# Fitting a nanobody to a mixed surface on a plant tRNA-binding domain

A surface that mixes oily and charged side chains poses a chemical problem: a binder has to cover the nonpolar groups without stranding the polar ones away from water. The site considered here, on a tRNA-binding domain-containing protein from green plants, sets methionine, leucine, valine and proline beside glutamate, lysine and asparagine. All structures and changes in binding below come from computation, not experiment.

Target: MELKVGKVLSVENHPESEKLYVEMVECGEDEPRLICSGLAPYMSKDDVLGKLVIVVANLKPRNMAGMKSNGMLLAASDAAHENVELLCAPEGAVPGERITWDGAENIEPHGVNKVAKKKIWEGVQKDLKTDATKGANWNGLPMLTSAGQCTCASLTDANVG

Starting nanobody: EVQLVESGGGLVQPGGSLRLSCVGSGRTGKIFESGWYRQAPGQEPEFLARISYSGDTEYADSVKGRFTISRDLAKSTVYLQMDYLKPEDTAVYYCNALFYKTGKYAWGQGTQVTVSS

Modelled complex:
């Protein structure tokens, strides 16, 4: 799975579905990506437009109500799926940069790397989730950009998908 | 594969008009967005006009009031009406379109427009 920071350049209603938005997302590639998202029931267009989002960039394109979607925007949702919030990169993140799962690579001494690897091997693996600070994590490792950890607006301990 | 073909280019005198067409060949499918661009030799490509599926239009300042983008959804055709042409409008003109079927832009190969006495 390859995760990139994207910038939402435009948001329109999907012509064939009231639940979908169509976003054009700048991901540092030759052209923006067309992505369909199920955010319409939960977020206004203004809440999505211009945001620094997290794009799942290596998915097989999906047909969504007759339109080919070339990626997925990550969002946090509560267990009842009553609230859904975009996962966003902090101000200063660069569209197209890859998400790193271990900020220790940027700061951590070599000895600490051995301890982190051992914890991963000793069996704490987690799906994508938000923590108590609304920060996004993969298998317990913070999801980082050059500007800091990805977050959602309010959902803690939520599934990210 | 979806392909676009531009037509309507040619030689025209200053102050004249041309209408460019851009039609999808084969099984093009529904168009979500279409646009027109141009590139003169040694220059960067220039955005001219865009039309969304809802009919909203956008124009570059350099052509606003002189160029009009339109489309015929039934024919999968996009048009650029160019009025009051100037020698500075001389370039290769390209259309693009964003198709539902692929979720990607397709580009035409271009048509030459030359504005000269």
């Amino acid at each position: 799975m390859e995760l990139k920071v994207g910038k939402v350049l435009s948001v329109e209603n999907h012509p064939e579905s009231e639940k979908l938005y169509v976003e054009m997302v700048e991901c540092g590639e030759d052209e923006p990506r067309l992505i369909c998202s199920g955010l319409a029931p939960y977020m206004s267009k203004d809440d999505v437009l211009g945001k620094l989002v997290i794009v799942v960039a290596n998915l097989k394109p999906r047909n969504m109500a007759g339109m080919k979607s070339n990626g997925m925007l990550l969002a946090a949702s509560d267990a009842a799926h009553e609230n859904v919030e975009l996962l966003c990169a902090p101000e200063g993140a660069v569209p197209g940069e890859r998400i790193t799962w271990d900020g220790a690579e940027n700061i951590e001494p070599h000895g600490v790397n051995k301890v982190a690897k051992k914890k991963i091997w000793e069996g704490v693996q987690k799906d994508l989730k938000t923590d108590a600070t609304k920060g996004a994590n993969w298998n317990g490792l913070p999801m980082l950009t050059s500007a800091g950890q990805c977050t959602c607006a309010s959902l803690t301990d939520a599934n990210v998908g | 594969e979806v392909q676009l073909v531009e037509s309507g280019g040619g030689l025209v005198q200053p102050g004249g008009s041309l209408r460019l067409s851009c039609v999808g060949s084969g099984r093009t499918g529904k168009i979500f967005e279409s646009g027109w661009y141009r590139q003169a030799p040694g220059q960067e490509p220039e955005f001219l006009a865009r039309i969304s599926y809802s009919g909203d239009t956008e124009y570059a300042d350099s052509v606003k009031g002189r160029f009009t983008i339109s489309r015929d959804l039934a024919k999968s055709t996009v048009y650029l009406q160019m009025d009051y042409l100037k020698p500075e409008d001389t370039a290769v003109y390209y259309c693009n379109a964003l198709f539902y079927k692929t979720g990607k832009y397709a580009w035409g190969q271009g048509t030459q427009v030359t504005v000269s006495s």

Residues are numbered sequentially along each chain, without an antibody numbering scheme. Each mutant is built from and compared with the template, the best design up to that point. Mutations are always in the nanobody.

## Leu98Val

The Leu98Val mutant is likely to bind the target far more avidly than the starting nanobody. With leucine at this CDR3 position, the nanobody cannot be placed reliably on the target; with valine, it settles against the target's Leu34. The shorter, branched side chain may let the loop sit more snugly. This mutant becomes the template.

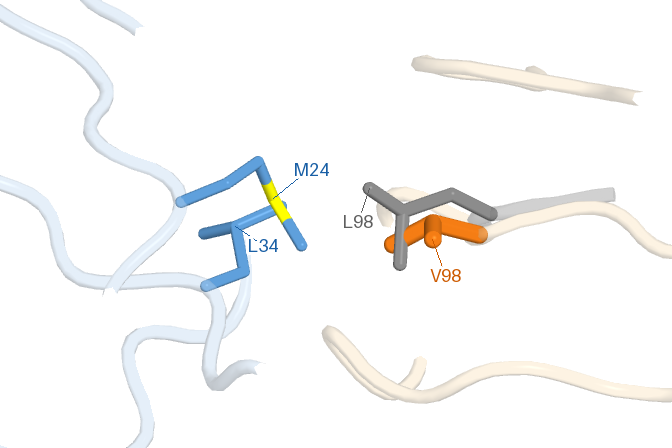
Leu98Val near target Met24 and Leu34, with the old side chain in gray, the new one in orange and target residues in blue. Here and below, any dashes link polar atoms that lie close in one sampled model; only those that persist from model to model count as bonds in the text.

## Tyr53Gly/Ser54Gly/Gly103Thr

This mutant behaves in the model as a compromised binder. In CDR2, the glycines give up Tyr53's contact with target Pro15 and Ser54's backbone hydrogen bond to target Glu12. Thr103 adds contacts with target Leu34, Met67 and Lys68, but its CDR3 neighbors Tyr100 and Thr102 lose backbone hydrogen bonds, and Val98 leaves Leu34. The local gain appears to be outweighed, and the template stays.

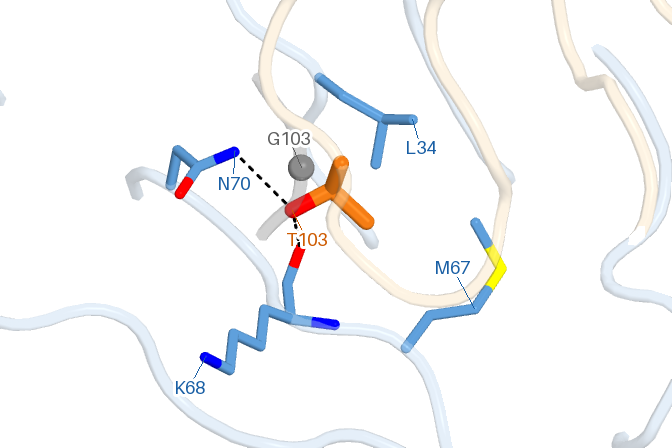
Gly103Thr with target Leu34, Met67, Lys68 and Asn70.

## Lys101Arg/Lys104Phe

The predicted call on Lys101Arg/Lys104Phe is worse. Both CDR3 positions keep their roles, 101 grazing target Lys68 and 104 resting against target Asn70, while Val98 gains a contact with target Met24. These contacts do not explain the decline.

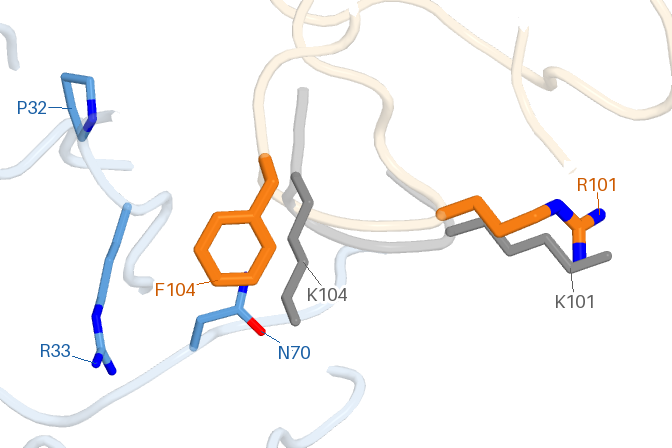
Lys104Phe and Lys101Arg with target Pro32, Arg33 and Asn70.

## Thr28Ile/Val98Leu

In a word, the prediction for Thr28Ile/Val98Leu is worse, and by a wide margin. Position 28 in CDR1 makes no lasting contact with either side chain. The restored leucine reaches target Met24 as well as Leu34, but the nanobody's Phe32 trades Leu34 for Pro15, and Ser54 loses its bond to Glu12. Together with the first mutant, this suggests that extra length at 98 disturbs the fit elsewhere.

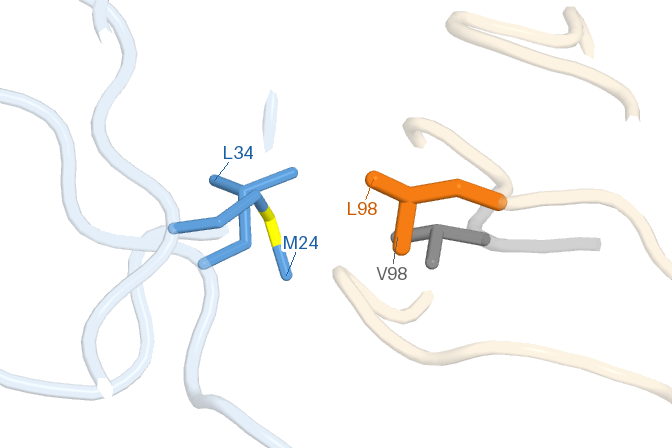
Val98Leu beside target Met24 and Leu34.

## Phe32Leu/Tyr53Phe

On this target, Phe32Leu/Tyr53Phe is a probable impairment, and a large one. In the template, Phe32 of CDR1 lies across target Glu12, Val22, Met24, Leu34 and Met67, while Tyr53 covers Pro15. The mutant has no dependable binding geometry. Leucine may be a poor substitute for a broad, flat ring, though the loss of the tyrosine hydroxyl is not tested separately.

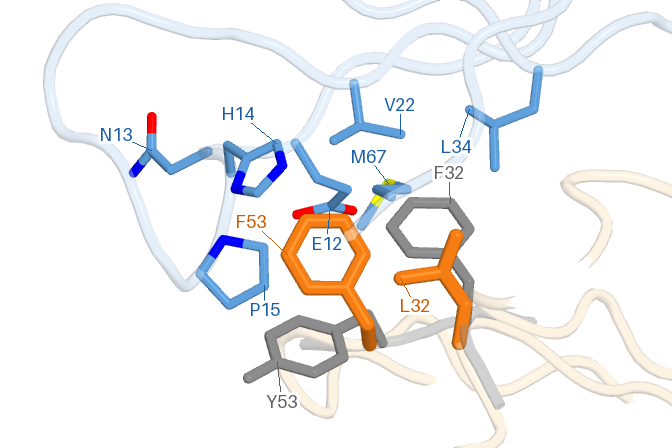
Phe32Leu and Tyr53Phe with target Glu12, Pro15, Val22, Leu34 and Met67.

## Ser54Asp/Thr102Asp/Gly103Ala

This combination is predicted to weaken binding greatly. All three original residues hydrogen-bond through their backbones, Ser54 to target Glu12 and the other two to target Asn70. After mutation, no clear complex emerges. Asp54 could repel Glu12, and Ala103 could restrict the loop, but neither effect is isolated.

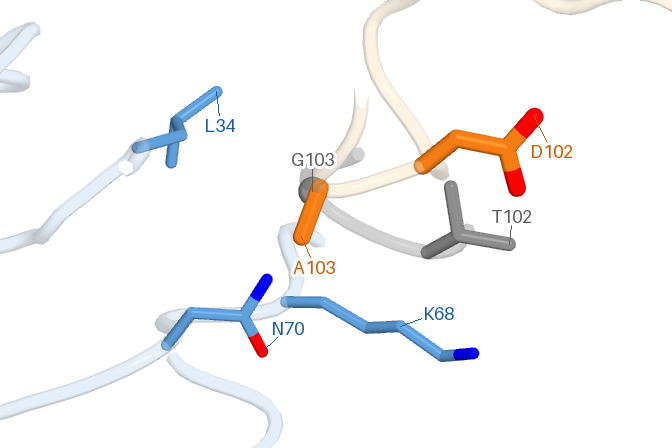
Gly103Ala and Thr102Asp with target Leu34, Lys68 and Asn70.

## Phe32His

The Phe32His mutant is likely to bind about as well as the template. Histidine keeps the contacts with target Glu12, Val22, Met24 and Leu34 but lets go of Met67, and the nanobody's Asp56 comes near the similarly charged Glu12. A more polar ring serves here, which suggests that flat shape matters. With no clear gain, Phe32 stays.

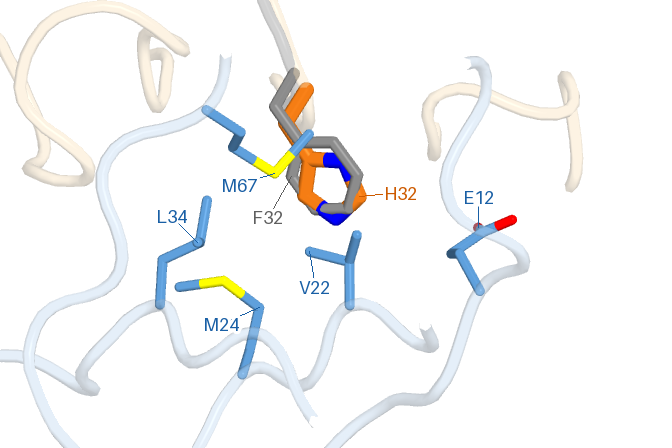
Phe32His among target Glu12, Val22, Met24, Leu34 and Met67.

## Ser52Asp/Tyr100Arg/Gly103Lys

This mutant behaves computationally as a severely compromised binder. In the template, Ser52 of CDR2 hydrogen-bonds to target Glu12, Tyr100 lies against target Pro15 and Met67, and Gly103 bonds to target Asn70. With three new charges, the model finds no convincing arrangement. Asp52 would face another carboxylate and Lys103 would sit near target Lys68, so there is more than one possible cause.

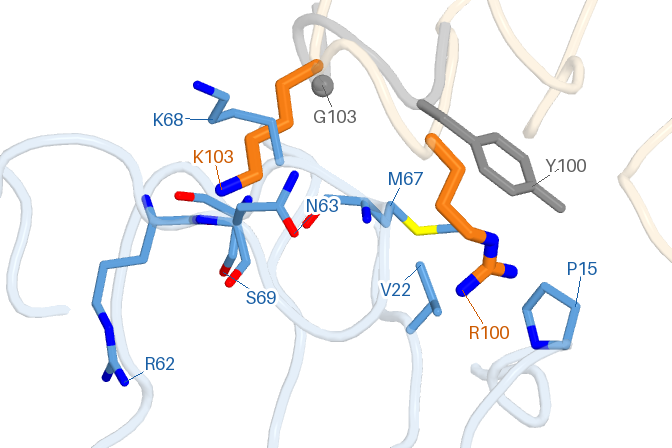
Gly103Lys and Tyr100Arg, overlaid on the template's pose, with target Pro15, Arg62, Met67 and Lys68.

## Tyr53Phe/Tyr100Ile

The predicted call here is no difference. Phe53 still covers target Pro15 and adds a backbone hydrogen bond to Glu12. Ile100 loses Pro15 but keeps Met67 and the backbone-to-backbone bond with target Lys68, which needs no particular side chain. The template is unchanged. Since Phe53 is tolerated here, Leu32 becomes the likelier cause of the Phe32Leu/Tyr53Phe result.

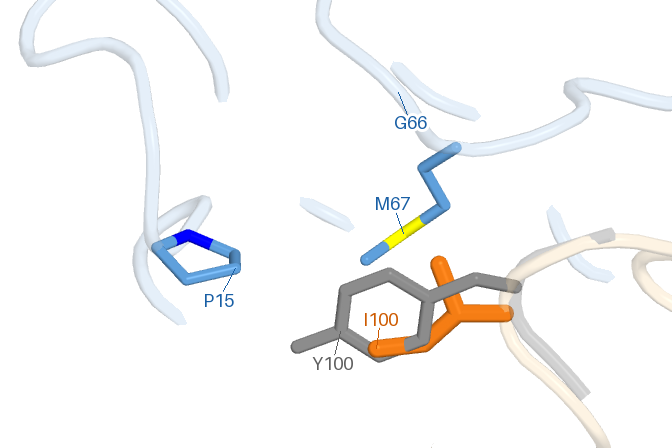
Tyr100Ile with target Pro15, Gly66 and Met67.

## Tyr53Trp/Tyr100Arg

Summed up in a word, the prediction is better. Trp53 keeps the contact with target Pro15 and adds hydrogen bonds to Glu12 and the backbone of Asn13; its indole offers both a broad face and a hydrogen-bond donor. Arg100 preserves tyrosine's contacts with Pro15, Met67 and the Lys68 backbone, plausibly using its long aliphatic stem for the nonpolar ones.

Elsewhere, Val98 gains target Met24, Ser54 loses its bond to Glu12, and Asp56 approaches that same acid. The credit cannot be divided between the two mutations, and both pass into the new template.

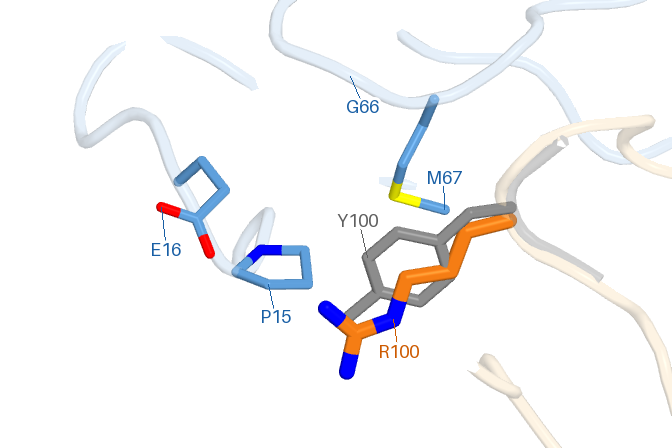
Tyr100Arg with target Pro15, Glu16, Gly66 and Met67.

## Lys101Phe/Gly103Ala/Tyr105Gln

This trio is a probable major impairment. Lys101 only brushes the target, but Gly103 bonds to target Asn70, and Tyr105 in CDR3 spreads over target Met24, Glu31 and Pro32. The mutant cannot be positioned with any certainty. Glutamine would cover that patch less well than a ring, although Ala103 could equally be responsible.

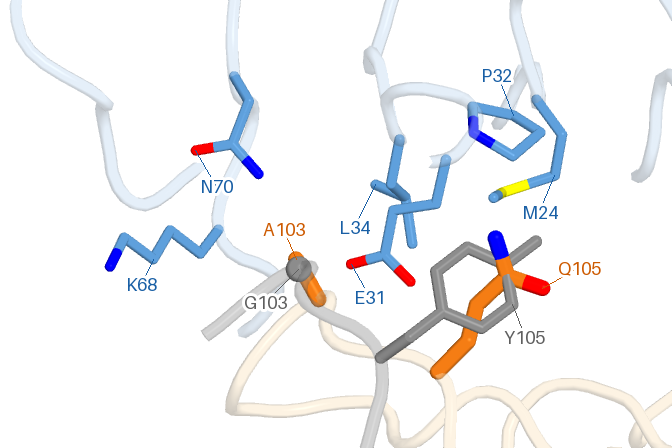
Tyr105Gln and Gly103Ala with target Met24, Glu31, Pro32, Leu34, Lys68 and Asn70.

## Gly103Lys

Gly103Lys alone is predicted to weaken binding sharply. Glycine's backbone bonds to target Asn70, whereas the lysine mutant yields no trustworthy complex. Bulk and a positive charge near target Lys68 may both count against it. Since the alanine and threonine mutants also fare poorly, albeit with other mutations present, the loop may depend on glycine's backbone freedom.

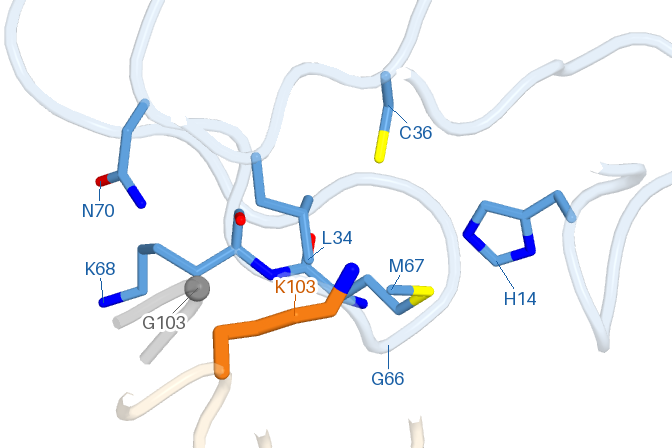
Gly103Lys, overlaid on the template's pose, with target Leu34, Met67, Lys68 and Asn70.

## Phe32Arg/Ser54Thr

The Phe32Arg/Ser54Thr mutant is likely to bind far less avidly than the template, and its placement is unresolved. Ser54 is by now only in glancing contact with target Glu12, so suspicion falls mainly on Arg32. It would replace a ring with a flexible, charged chain amid target Val22, Met24, Leu34 and Met67.

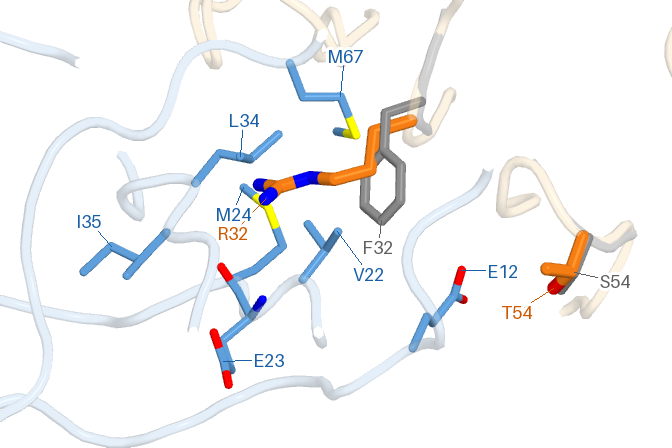
Phe32Arg and Ser54Thr, overlaid on the template's pose, with target Glu12, Val22, Met24, Leu34 and Met67.

## Gly103Thr/Tyr105Trp

This mutant behaves in the model as a weaker binder. Thr103 again reaches target Leu34, Met67 and Lys68. Trp105 keeps tyrosine's contacts and bonds to the backbone of target Pro32, and Arg100 forms a salt bridge with target Glu16. However, Trp53 loses its bonds to Glu12 and Asn13, and Val98 leaves Met24. As with the earlier Thr103 mutant, new contacts in CDR3 seem to come at the expense of existing ones.

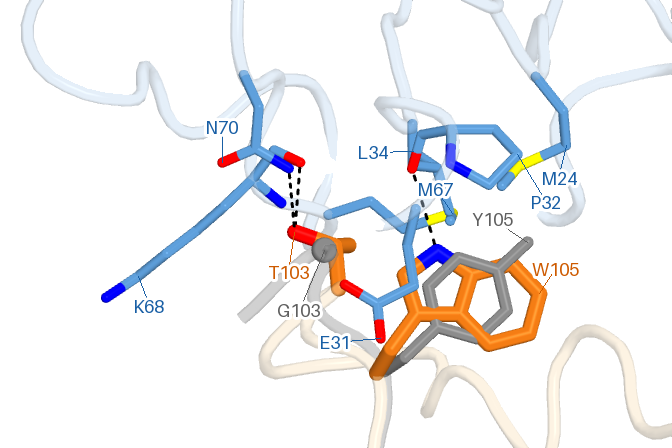
Gly103Thr and Tyr105Trp with target Met24, Glu31, Pro32, Leu34, Met67, Lys68 and Asn70.

## Ser52Asn/Thr102Trp/Tyr105Phe

The predicted call is much worse. Asn52 still bonds to target Glu12, and Phe105 still covers target Met24, Glu31 and Pro32. Trp102, though, only skims target Lys68 and Asn70 and lacks threonine's backbone bond to Asn70. Val98 also leaves Met24, while Arg100 gains a salt bridge with target Glu16. The bulky indole at 102 may displace the loop, but this is not isolated.

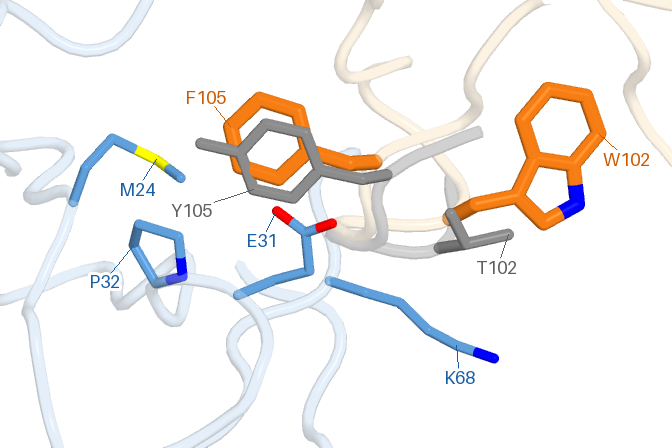
Tyr105Phe and Thr102Trp with target Met24, Glu31, Pro32 and Lys68.

## Ser52Ala/Phe99Leu/Lys101Glu

In a word, this mutant is predicted to be better. Ala52 replaces serine's hydrogen bond to target Glu12 with simple contact. Leu99 in CDR3 grazes target Leu34, where phenylalanine makes no lasting contact. Glu101, like lysine, only brushes target Lys68, though the reversed charge may suit that neighbor.

Phe32 trades Leu34 for Pro15, and Tyr105 gains a backbone bond to target Glu31, while Trp53 and Trp107 lose bonds to Glu12 and Glu31 respectively. These exchanges do not clearly explain the gain. All three mutations enter the template.

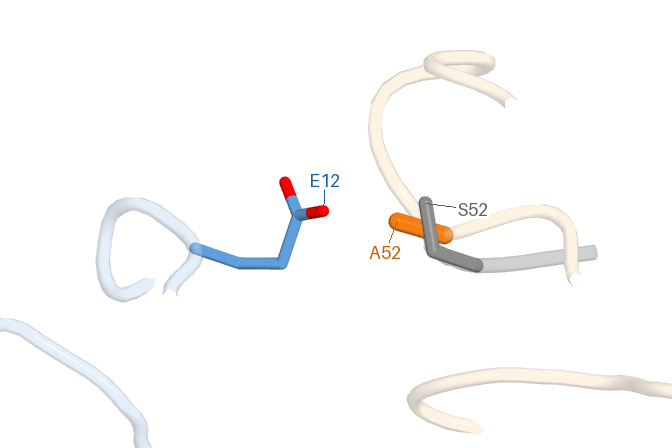
Ser52Ala beside target Glu12.

## Phe32Ser/Ala52Asp

This pair is a probable severe impairment, with no well-defined complex. Serine is too small to replace Phe32 across target Glu12, Pro15, Val22 and Met67, and Asp52 would put a negative charge where alanine touches Glu12. Either could account for the result.

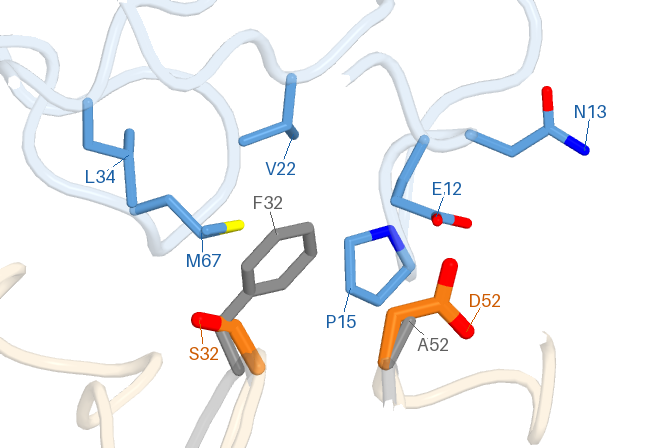
Phe32Ser and Ala52Asp, overlaid on the template's pose, with target Glu12, Pro15, Val22 and Met67.

## Phe32Ile/Glu101Asp/Thr102Tyr

These mutations are predicted to weaken binding greatly, and the nanobody's position is again uncertain. Ile32 removes the ring that spans target Pro15, Val22 and Met67. Asp101 shortens a side chain at the fringe of target Lys68, and Tyr102 adds bulk where threonine's backbone bonds to target Asn70. The changes at 32 and 102 both echo earlier setbacks.

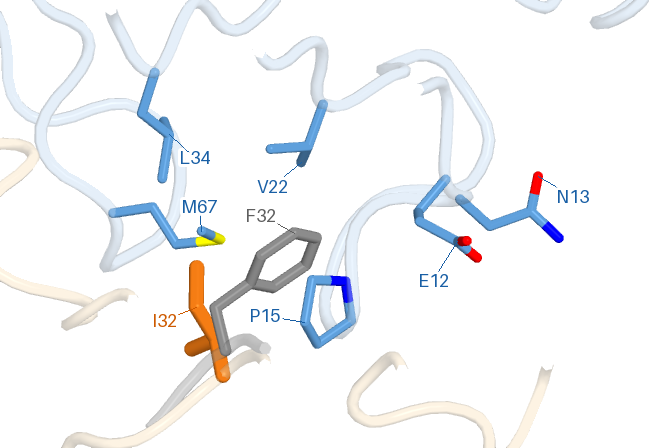
Phe32Ile, overlaid on the template's pose, with target Glu12, Pro15, Val22, Leu34 and Met67.

## The resulting nanobody

The best design carries Ser52Ala/Tyr53Trp/Leu98Val/Phe99Leu/Tyr100Arg/Lys101Glu. It is predicted to bind far better than the starting nanobody, although its modelled interface is only moderately certain.

Final nanobody: EVQLVESGGGLVQPGGSLRLSCVGSGRTGKIFESGWYRQAPGQEPEFLARIAWSGDTEYADSVKGRFTISRDLAKSTVYLQMDYLKPEDTAVYYCNAVLRETGKYAWGQGTQVTVSS

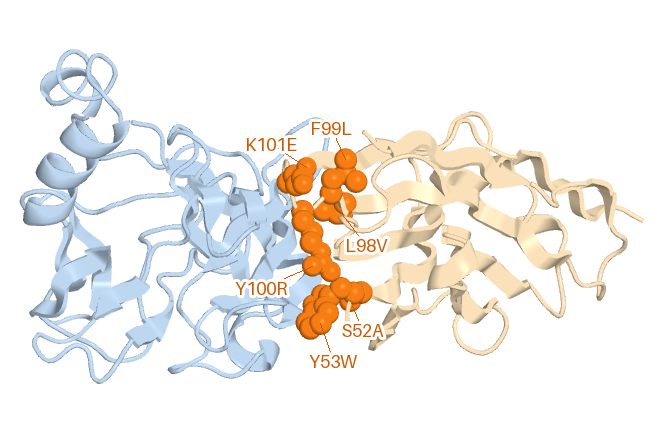
The whole final complex, with the target in pale blue, the nanobody in pale orange and the side chains that differ from the start as orange spheres.

## What this target wants from a binder

The predictions favor a flat ring at nanobody position 32, over target Pro15, Val22 and Met67. Phenylalanine and histidine both serve, whereas every mutant without a ring there fares badly. They also favor an aromatic at 53, with tryptophan covering target Pro15 and bonding to the Asn13 backbone, and a small, uncharged residue at 52 against target Glu12.

In CDR3, the clearest predicted preferences come from single mutations: valine over leucine at 98, beside target Met24, and glycine over lysine at 103. Position 100 accepts several side chains that touch target Met67 while its backbone pairs with Lys68. Thr102 holds target Asn70 through its backbone, and Tyr105 covers target Met24, Glu31 and Pro32. Arg100, Leu99 and Glu101 are favored only as parts of combinations.

Mostly on the evidence of combined mutations, the predictions disfavor new acids at 52 or 54 near target Glu12, large rings at 102, and any tested replacement for Gly103. They favor keeping both CDR2 and CDR3 seated on the target over adding contacts at one spot while loosening the rest.